# Mutations of a helical minibinder against the ClpB Clp R domain

The target was the Clp R domain of the chaperone ClpB from Wolinella succinogenes. The site spanned helices and loops, with nonpolar side chains bordered by charged ones.

Target sequence: FEKMTHQLRETLEQALSLALHAKNPEVDLPHMAWALLINSTSILNQALNKMGVDKSALELEAKSLVDRLPQSSSLTKENIKISKRLADSLTQAEALGVKGGDKFIAVDTWLLANLKEEPLKSLFSKYLDVNELKKNLESIRGG

Starting minibinder: SEELIRRYEPMRDRIFRRLFAALDRVQELRANGASEEEIERAHDRFERILFAYMRVHRILDVLEQ

Modelled complex:
Amino acid sequence: FEKMTHQLRETLEQALSLALHAKNPEVDLPHMAWALLINSTSILNQALNKMGVDKSALELEAKSLVDRLPQSSSLTKENIKISKRLADSLTQAEALGVKGGDKFIAVDTWLLANLKEEPLKSLFSKYLDVNELKKNLESIRGG
Amino acid sequence: SEELIRRYEPMRDRIFRRLFAALDRVQELRANGASEEEIERAHDRFERILFAYMRVHRILDVLEQ
């Protein structure tokens, strides 16, 4: 199977838009995190709401990570790239989903596969218990 | 081997350019008020190209270890 959920597709689309707007040469993990946090109905925000975590601090930190990424005044849609770590993150999510018998790659699977990777690990651990986030994502499952 | 890397790297680059073209198409269709069916077909095309990119990326990752 080669399918992803609607929410994951839209997250990738929004991450690209955020990177283009920020003039970042690569769409990267900070853009994915920021896109998820901006979307109030994302599976990430659903988990944060259950935990009582204030998404505003996380959203600001994700934007700060984007602000620290390289910028290029000559950036165009034709020269922007997907970062190696973002591409690896999608591969890790696919592998985890296959191991679990999933038919689709979902946002919760992407998060679970990559929570221990920088800069996501530092982003979340600053404001919450990552193990608790993992448990809440597992309990919600899918969109 | 380096011969396989030289073969797959250009393939990954070509798929990458098609991926962003497919994303641009989705954004264009939404901006122009296209039907939900047409937008969904464009999303499906983006998804297929993304999975093709991921497969070639994985091959190169293994070859470069």
């Amino acid at each position: 199977f080669e399918k992803m959920t609607h929410q994951l597709r839209e997250t990738l689309e929004q991450a690209l838009s955020l990177a283009l707007h920020a003039k970042n040469p690569e769409v990267d993990l900070p853009h994915m995190a920021w896109a998820l946090l901006i979307n109030s109905t994302s599976i990430l925000n659903q988990a944060l709401n259950k935990m009582g975590v204030d998404k505003s601090a996380l959203e600001l930190e994700a934007k700060s990570l984007v602000d620290r990424l390289p910028q290029s005044s000559s950036l165009t849609k034709e020269n922007i790239k997907i970062s190696k770590r973002l591409a690896d993150s999608l591969t890790q999510a696919e592998a985890l989903g296959v191991k679990g018998g999933d038919k689709f790659i979902a946002v919760d699977t992407w998060l679970l596969a990559n929570l221990k990777e920088e800069p996501l690990k530092s982003l979340f651990s600053k404001y919450l218990d990552v193990n608790e986030l993992k448990k809440n994502l597992e309990s919600i499952r899918g969109g | 081997s380096e011969e396989l890397i030289r073969r797959y790297e250009p393939m990954r680059d070509r798929i990458f350019r098609r991926l962003f073209a497919a994303l641009d198409r989705v954004q264009e269709l939404r901006a122009n008020g296209a039907s939900e069916e047409e937008i969904e077909r464009a999303h499906d095309r983006f998804e297929r190209i993304l999975f093709a990119y991921m497969r070639v990326h994985r091959i190169l990752d293994v070859l470069e270890q």

All structures were modelled, and the binding outcomes drawn from them were predictions, not measurements. Each mutant was compared with the working design, the best one so far, and every mutation refers to the binder.

## Contacts from the two binder helices

The first mutant, p.Phe20Tyr with p.His43Asp, scored far above the starting design, which could not be placed reliably on the target. Tyr20, in binder helix 1, rested against target Leu16, Lys77 and Ile80, while Asp43, in helix 2, formed a salt bridge with target Arg9. Either the ring's packing or the charge pair could have settled the pose. Both mutations were carried forward.

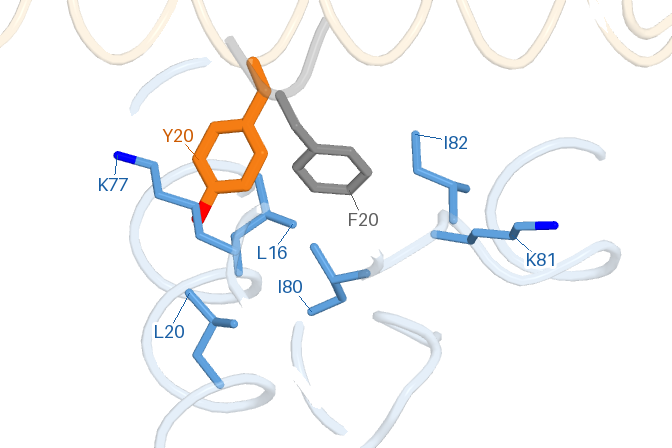
The p.Phe20Tyr site, with the old side chain gray, the new one orange and target residues, including Leu16, Lys77 and Ile80, blue. Dashes in these pictures mark polar contacts in a single prediction; a bond that most other predictions lack is treated as absent in the text.

With p.Phe16Leu and the reversion p.Asp43His, the modelled interface improved. In helix 1, the smaller leucine kept the phenylalanine's contacts with target Lys81 and Ile82 but not Ile80. Binder His43 still lay against target Arg9, exchanging the salt bridge for a hydrogen bond to target Glu13, so an acid was evidently unnecessary there. Binder Arg17 traded hydrogen bonds to the target backbone for a salt bridge with Glu78, and binder Leu19 reached target Leu16, suggesting that helix 1 had resettled. This mutant became the working design.

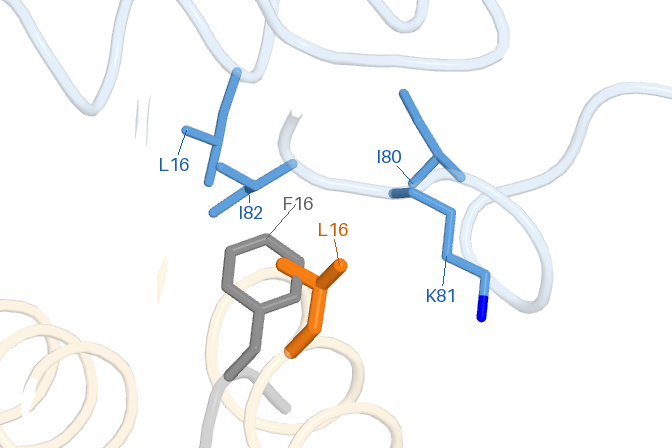
The p.Phe16Leu site beside target Leu16, Ile80, Lys81 and Ile82.

A helix 2 mutant combining p.Arg41Ala, p.Tyr53Phe, p.His57Asn and p.Asp61Asn probably ranked worse and was set aside. Binder position 41 made no lasting contact either way, and Phe53 added target Ala87 to its contact with Ile82. Binder His57 had lain against target Lys84 and Ala87 and hydrogen-bonded to Asp88, whereas asparagine only grazed the latter two. Binder Asn61 replaced a salt bridge to target Lys84 with hydrogen bonds to Lys84 and Asp88. These losses may have outweighed removing an acid from beside Asp88.

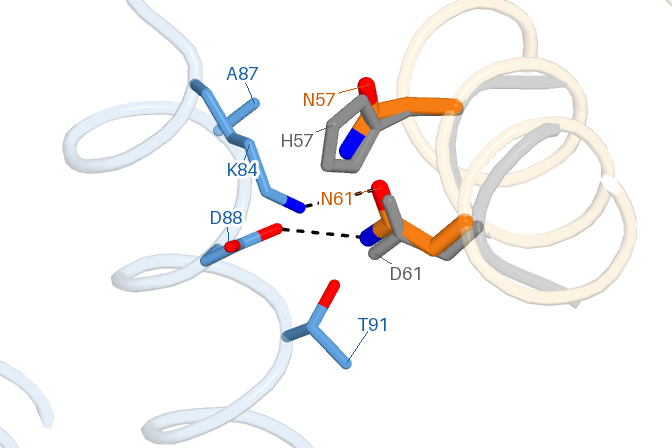
Mutations p.His57Asn and p.Asp61Asn with target Lys84, Ala87, Asp88 and Thr91.

## The nonpolar center and its charged border

Pairing p.Tyr20Leu with p.His57Asn gave a mutant that came out far behind in the prediction. It had no dependable pose and was dropped. In the working design, binder Tyr20 touched target Leu16, Leu20, Lys77 and Ile80 and hydrogen-bonded to the Leu16 backbone. Leucine may have been too short to span these residues, although the loss of binder His57 could also have contributed.

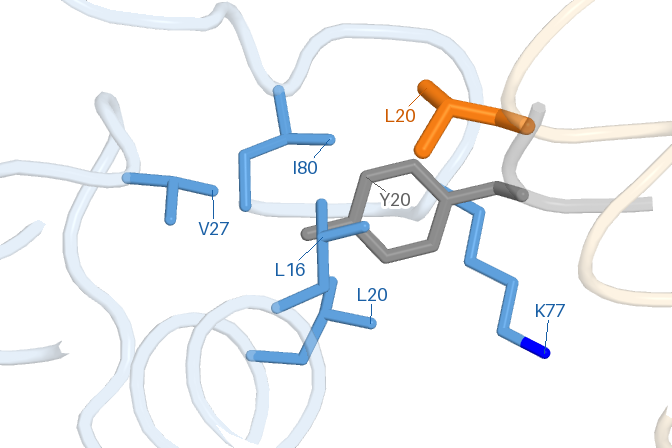
The p.Tyr20Leu site among target Leu16, Leu20, Val27, Lys77 and Ile80.

The mutant carrying p.Glu47Phe and p.Tyr53Val, both in helix 2, ranked far worse and was not kept. Binder Glu47 had formed a salt bridge with target Arg9 and a hydrogen bond to the Met4 backbone, neither of which a phenylalanine side chain can make. Valine also lacked the reach of the ring that had covered target Ile82. No reliable complex emerged to separate these effects.

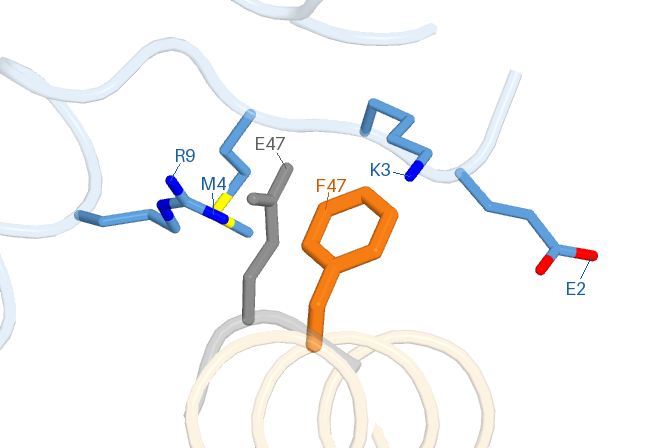
The p.Glu47Phe site with target Glu2, Lys3, Met4 and Arg9.

When p.Tyr20Leu was combined with p.Asp61Asn, the modelled interface deteriorated sharply, and the working design stood. Of the tyrosine's partners, the leucine retained only target Ile80. Binder Asn61 again hydrogen-bonded to target Lys84 and Asp88, while binder Arg17 lost its salt bridge to target Glu78. Because p.Asp61Asn had earlier accompanied a milder, uncertain setback, reduced packing at position 20 seemed the likelier cause.

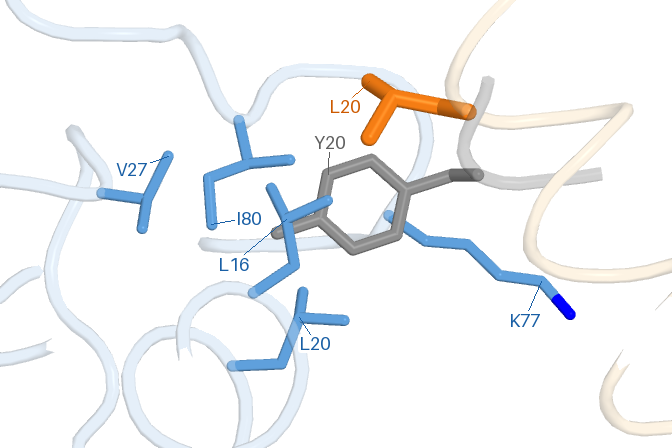
Target Leu16, Leu20, Lys77 and Ile80 around p.Tyr20Leu.

In helix 1, p.Asp24Trp with p.Val26Lys scored far below the working design and was discarded. Binder Asp24 had paired with target Lys77, whereas Val26 only brushed target Glu13. Replacing a salt bridge with a bulky neutral ring plausibly explained why the mutant found no clear placement, but the added lysine could not be excluded.

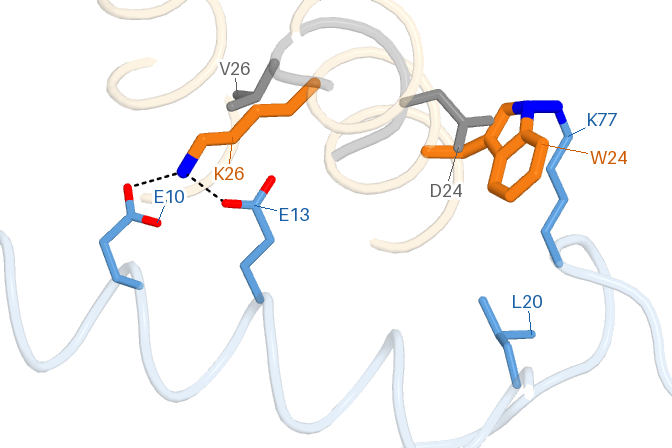
Mutations p.Asp24Trp and p.Val26Lys with target Glu10, Glu13, Leu20 and Lys77.

A mutant with p.Tyr20Ile and p.Tyr53Asn was predicted to bind far worse and was also dropped. It removed the binder rings lying against target Leu16 and Ile80 in one place and Ile82 in the other, leaving the pose uncertain. Branched isoleucine and small, polar asparagine were presumably poor substitutes for those broad surfaces.

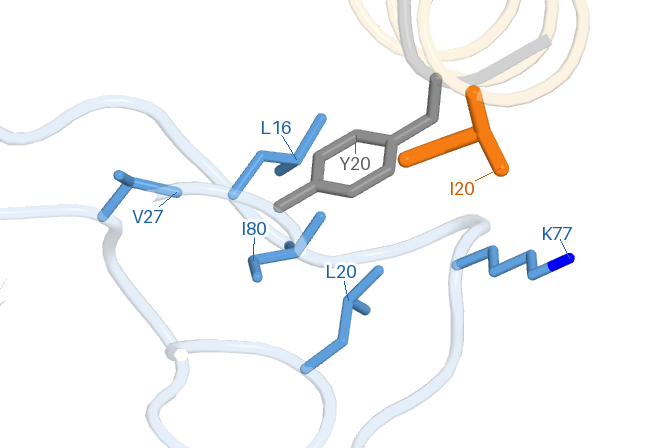
The p.Tyr20Ile site among target Leu16, Leu20, Val27, Lys77 and Ile80.

## Around the target's N-terminal segment

Introducing p.Leu50Asn and p.Met54Lys put the mutant far behind in the prediction, and neither was retained. In helix 2, Leu50 had contacted target Met4 and Leu12, and Met54 had contacted target Leu90. Burying polar or charged groups against such nonpolar residues is costly, which may explain the lack of a credible pose.

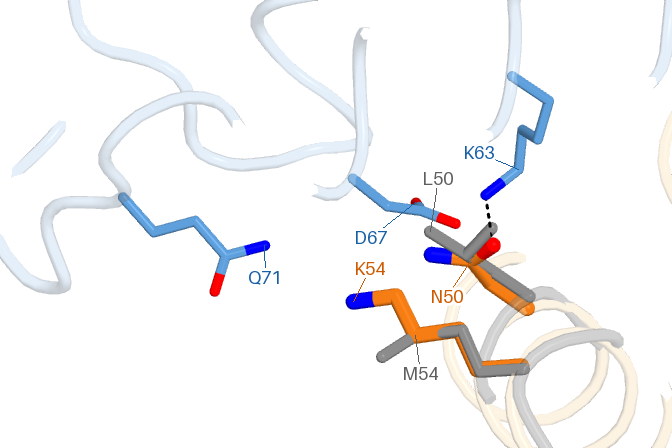
Mutations p.Met54Lys and p.Leu50Asn, with the old binder laid onto the new pose, near target Lys63, Asp67 and Gln71.

The combination of p.Leu23Arg and p.Glu47Tyr ranked far worse, gave no trustworthy complex and was set aside. Binder Leu23, in helix 1, had nestled against target Glu13, Leu16 and Ser17, where a long, charged arginine may have fitted poorly. The tyrosine also removed the salt bridge to target Arg9. Both replacements of binder Glu47 thus accompanied large setbacks, though neither was tested alone.

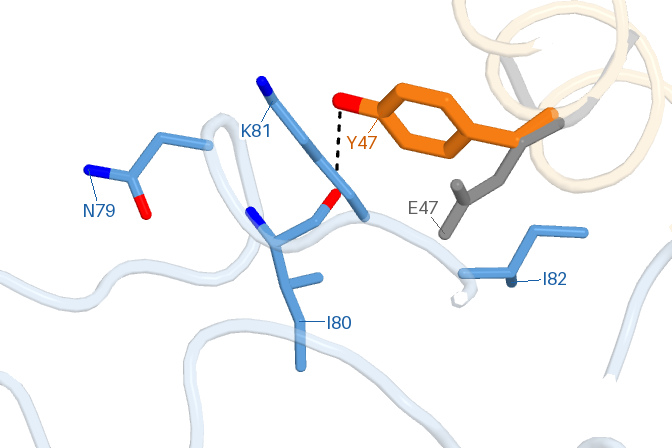
Mutation p.Glu47Tyr, with the old binder laid onto the new pose, near target Asn79, Ile80, Lys81 and Ile82.

Together, p.Arg12Gln, p.Ala21Asp, p.Leu50Ala and p.Tyr53Phe came out ahead in the prediction. Binder position 12 had no persistent contact before or after, but position 21, also in helix 1 and previously unengaged, gained a salt bridge to target Lys77. Binder Ala50 only skimmed target Met4 and Leu12, and Phe53 kept the contact with target Ile82. The new charge pair may have outweighed the lighter packing, although no mutation was isolated. All four entered the working design.

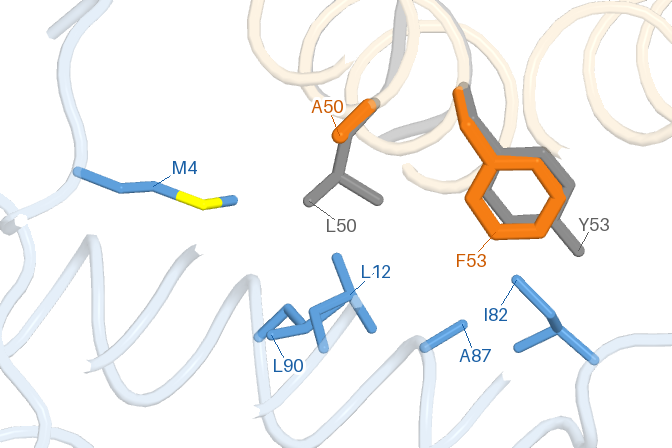
Mutations p.Leu50Ala and p.Tyr53Phe with target Met4, Leu12, Ile82, Ala87 and Leu90.

The mutant bearing p.Asn32Arg and p.Phe51Gly scored far below this working design and was rejected. Binder Asn32 had no stable target partner, whereas Phe51, in helix 2, had covered target Glu2, Lys3, Met4 and Ile105. Glycine removes that ring and tends to destabilize helices, making it the likelier reason that the pose became indeterminate.

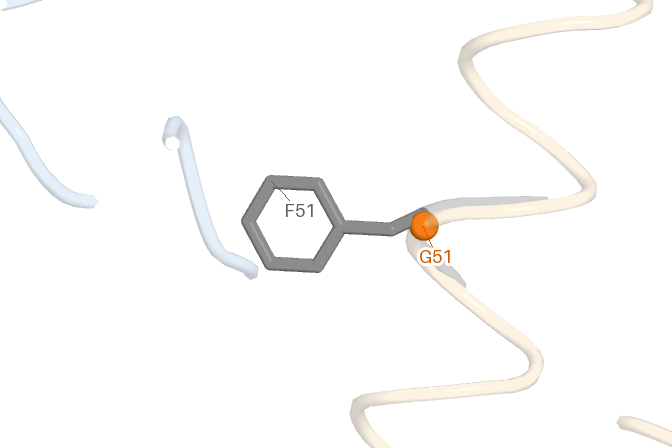
The p.Phe51Gly site, with the old binder laid onto the new pose.

## The surface around target Leu16

With p.Asp13Gln and p.Tyr20Val, the modelled interface deteriorated greatly, so neither was kept. Gln13, in binder helix 1, lost the salt bridge to target Lys81, and Val20 touched only target Lys77. New salt bridges from binder Arg30 to target Glu13 and from binder Glu47 to target Lys3 apparently could not compensate. The result again suggested that smaller aliphatic side chains underfilled position 20.

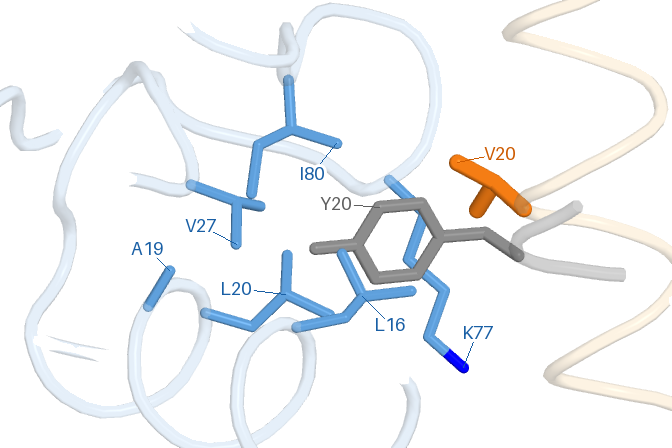
The p.Tyr20Val site among target Leu16, Ala19, Leu20, Lys77 and Ile80.

Predicted binding was far worse for p.Gln27Asn with p.Phe46Lys, and the mutant was discarded. Binder Gln27 had scarcely reached target Ser17, but Phe46, in helix 2, had sat among target Arg9, Leu12, Glu13 and Leu16. Lysine would bring positive charge against the leucines and close to Arg9, a plausible reason that no convincing pose was found.

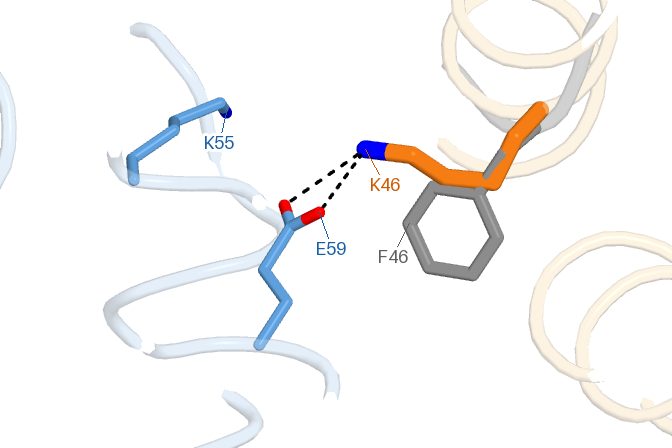
Mutation p.Phe46Lys, with the old binder laid onto the new pose, near target Lys55 and Glu59.

A mutant combining p.Tyr20Phe, p.Gln27Asn, p.Leu29Ala and p.Ala50Leu ranked about level with the working design and did not replace it. Binder Phe20 lost the backbone hydrogen bond but still contacted target Leu16, Leu20, Lys77 and Ile80, suggesting that the ring mattered more than the hydroxyl here. The ring alone was insufficient, however, since the starting design also had it. Binder Asn27 remained marginal, position 29 remained unengaged, and Leu50 regained packing against target Met4 and Leu12, while binder Asp13 and Arg55 lost their salt bridges.

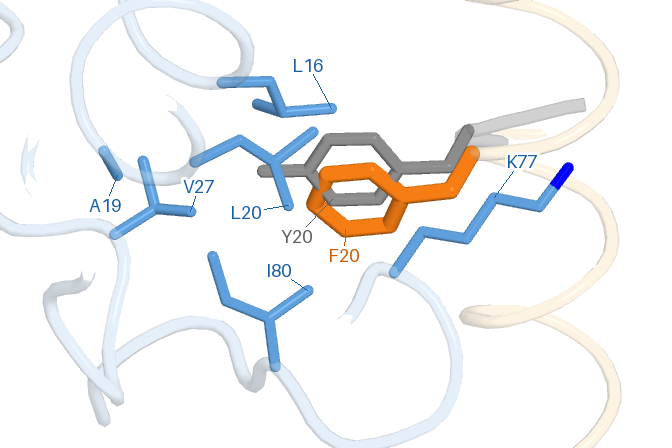
The p.Tyr20Phe site among target Leu16, Ala19, Leu20, Lys77 and Ile80.

## The interface as a whole

The best design carried p.Arg12Gln, p.Phe16Leu, p.Phe20Tyr, p.Ala21Asp, p.Leu50Ala and p.Tyr53Phe. It ranked far better than the start and had a confidently modelled interface.

Final sequence: SEELIRRYEPMQDRILRRLYDALDRVQELRANGASEEEIERAHDRFERIAFAFMRVHRILDVLEQ

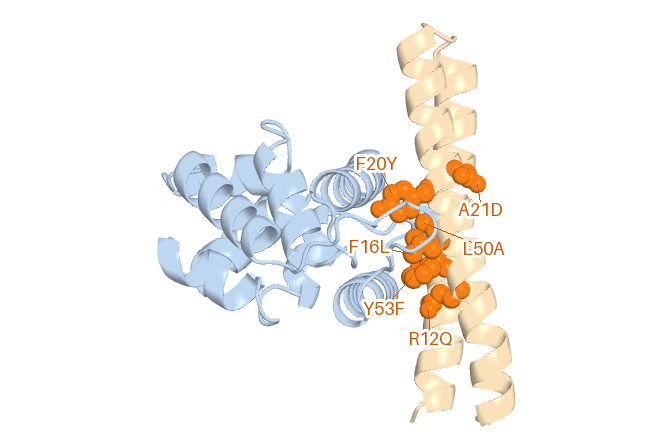
The final complex, with the target pale blue, the binder pale orange and side chains that differ from the start as orange spheres.

The predictions favored an aromatic ring at binder position 20, spanning target Leu16, Leu20, Lys77 and Ile80. They also favored designs with nonpolar support around it: binder Phe46 against target Leu12 and Leu16, Phe51 against target Met4 and Ile105, tyrosine or phenylalanine at 53 against target Ile82, Met54 against target Leu90, and leucines at binder positions 16 and 23. Position 50 accepted leucine or alanine.

At the border, the favored designs met the target's basic residues with acids: binder Glu47 with Arg9, Asp21 and Asp24 with Lys77, Asp13 with Lys81, and Asp61 with Lys84. Binder His43 and His57 hydrogen-bonded to target Glu13 and Asp88, respectively.

Because mutations always came in groups, these assignments remained inferences. Within that limit, the predictions argued against aliphatic residues at binder position 20, loss of the rings at 46, 51 or 53, polar or charged residues at 23, 50 or 54, and aromatic replacements for the acids at 24 and 47.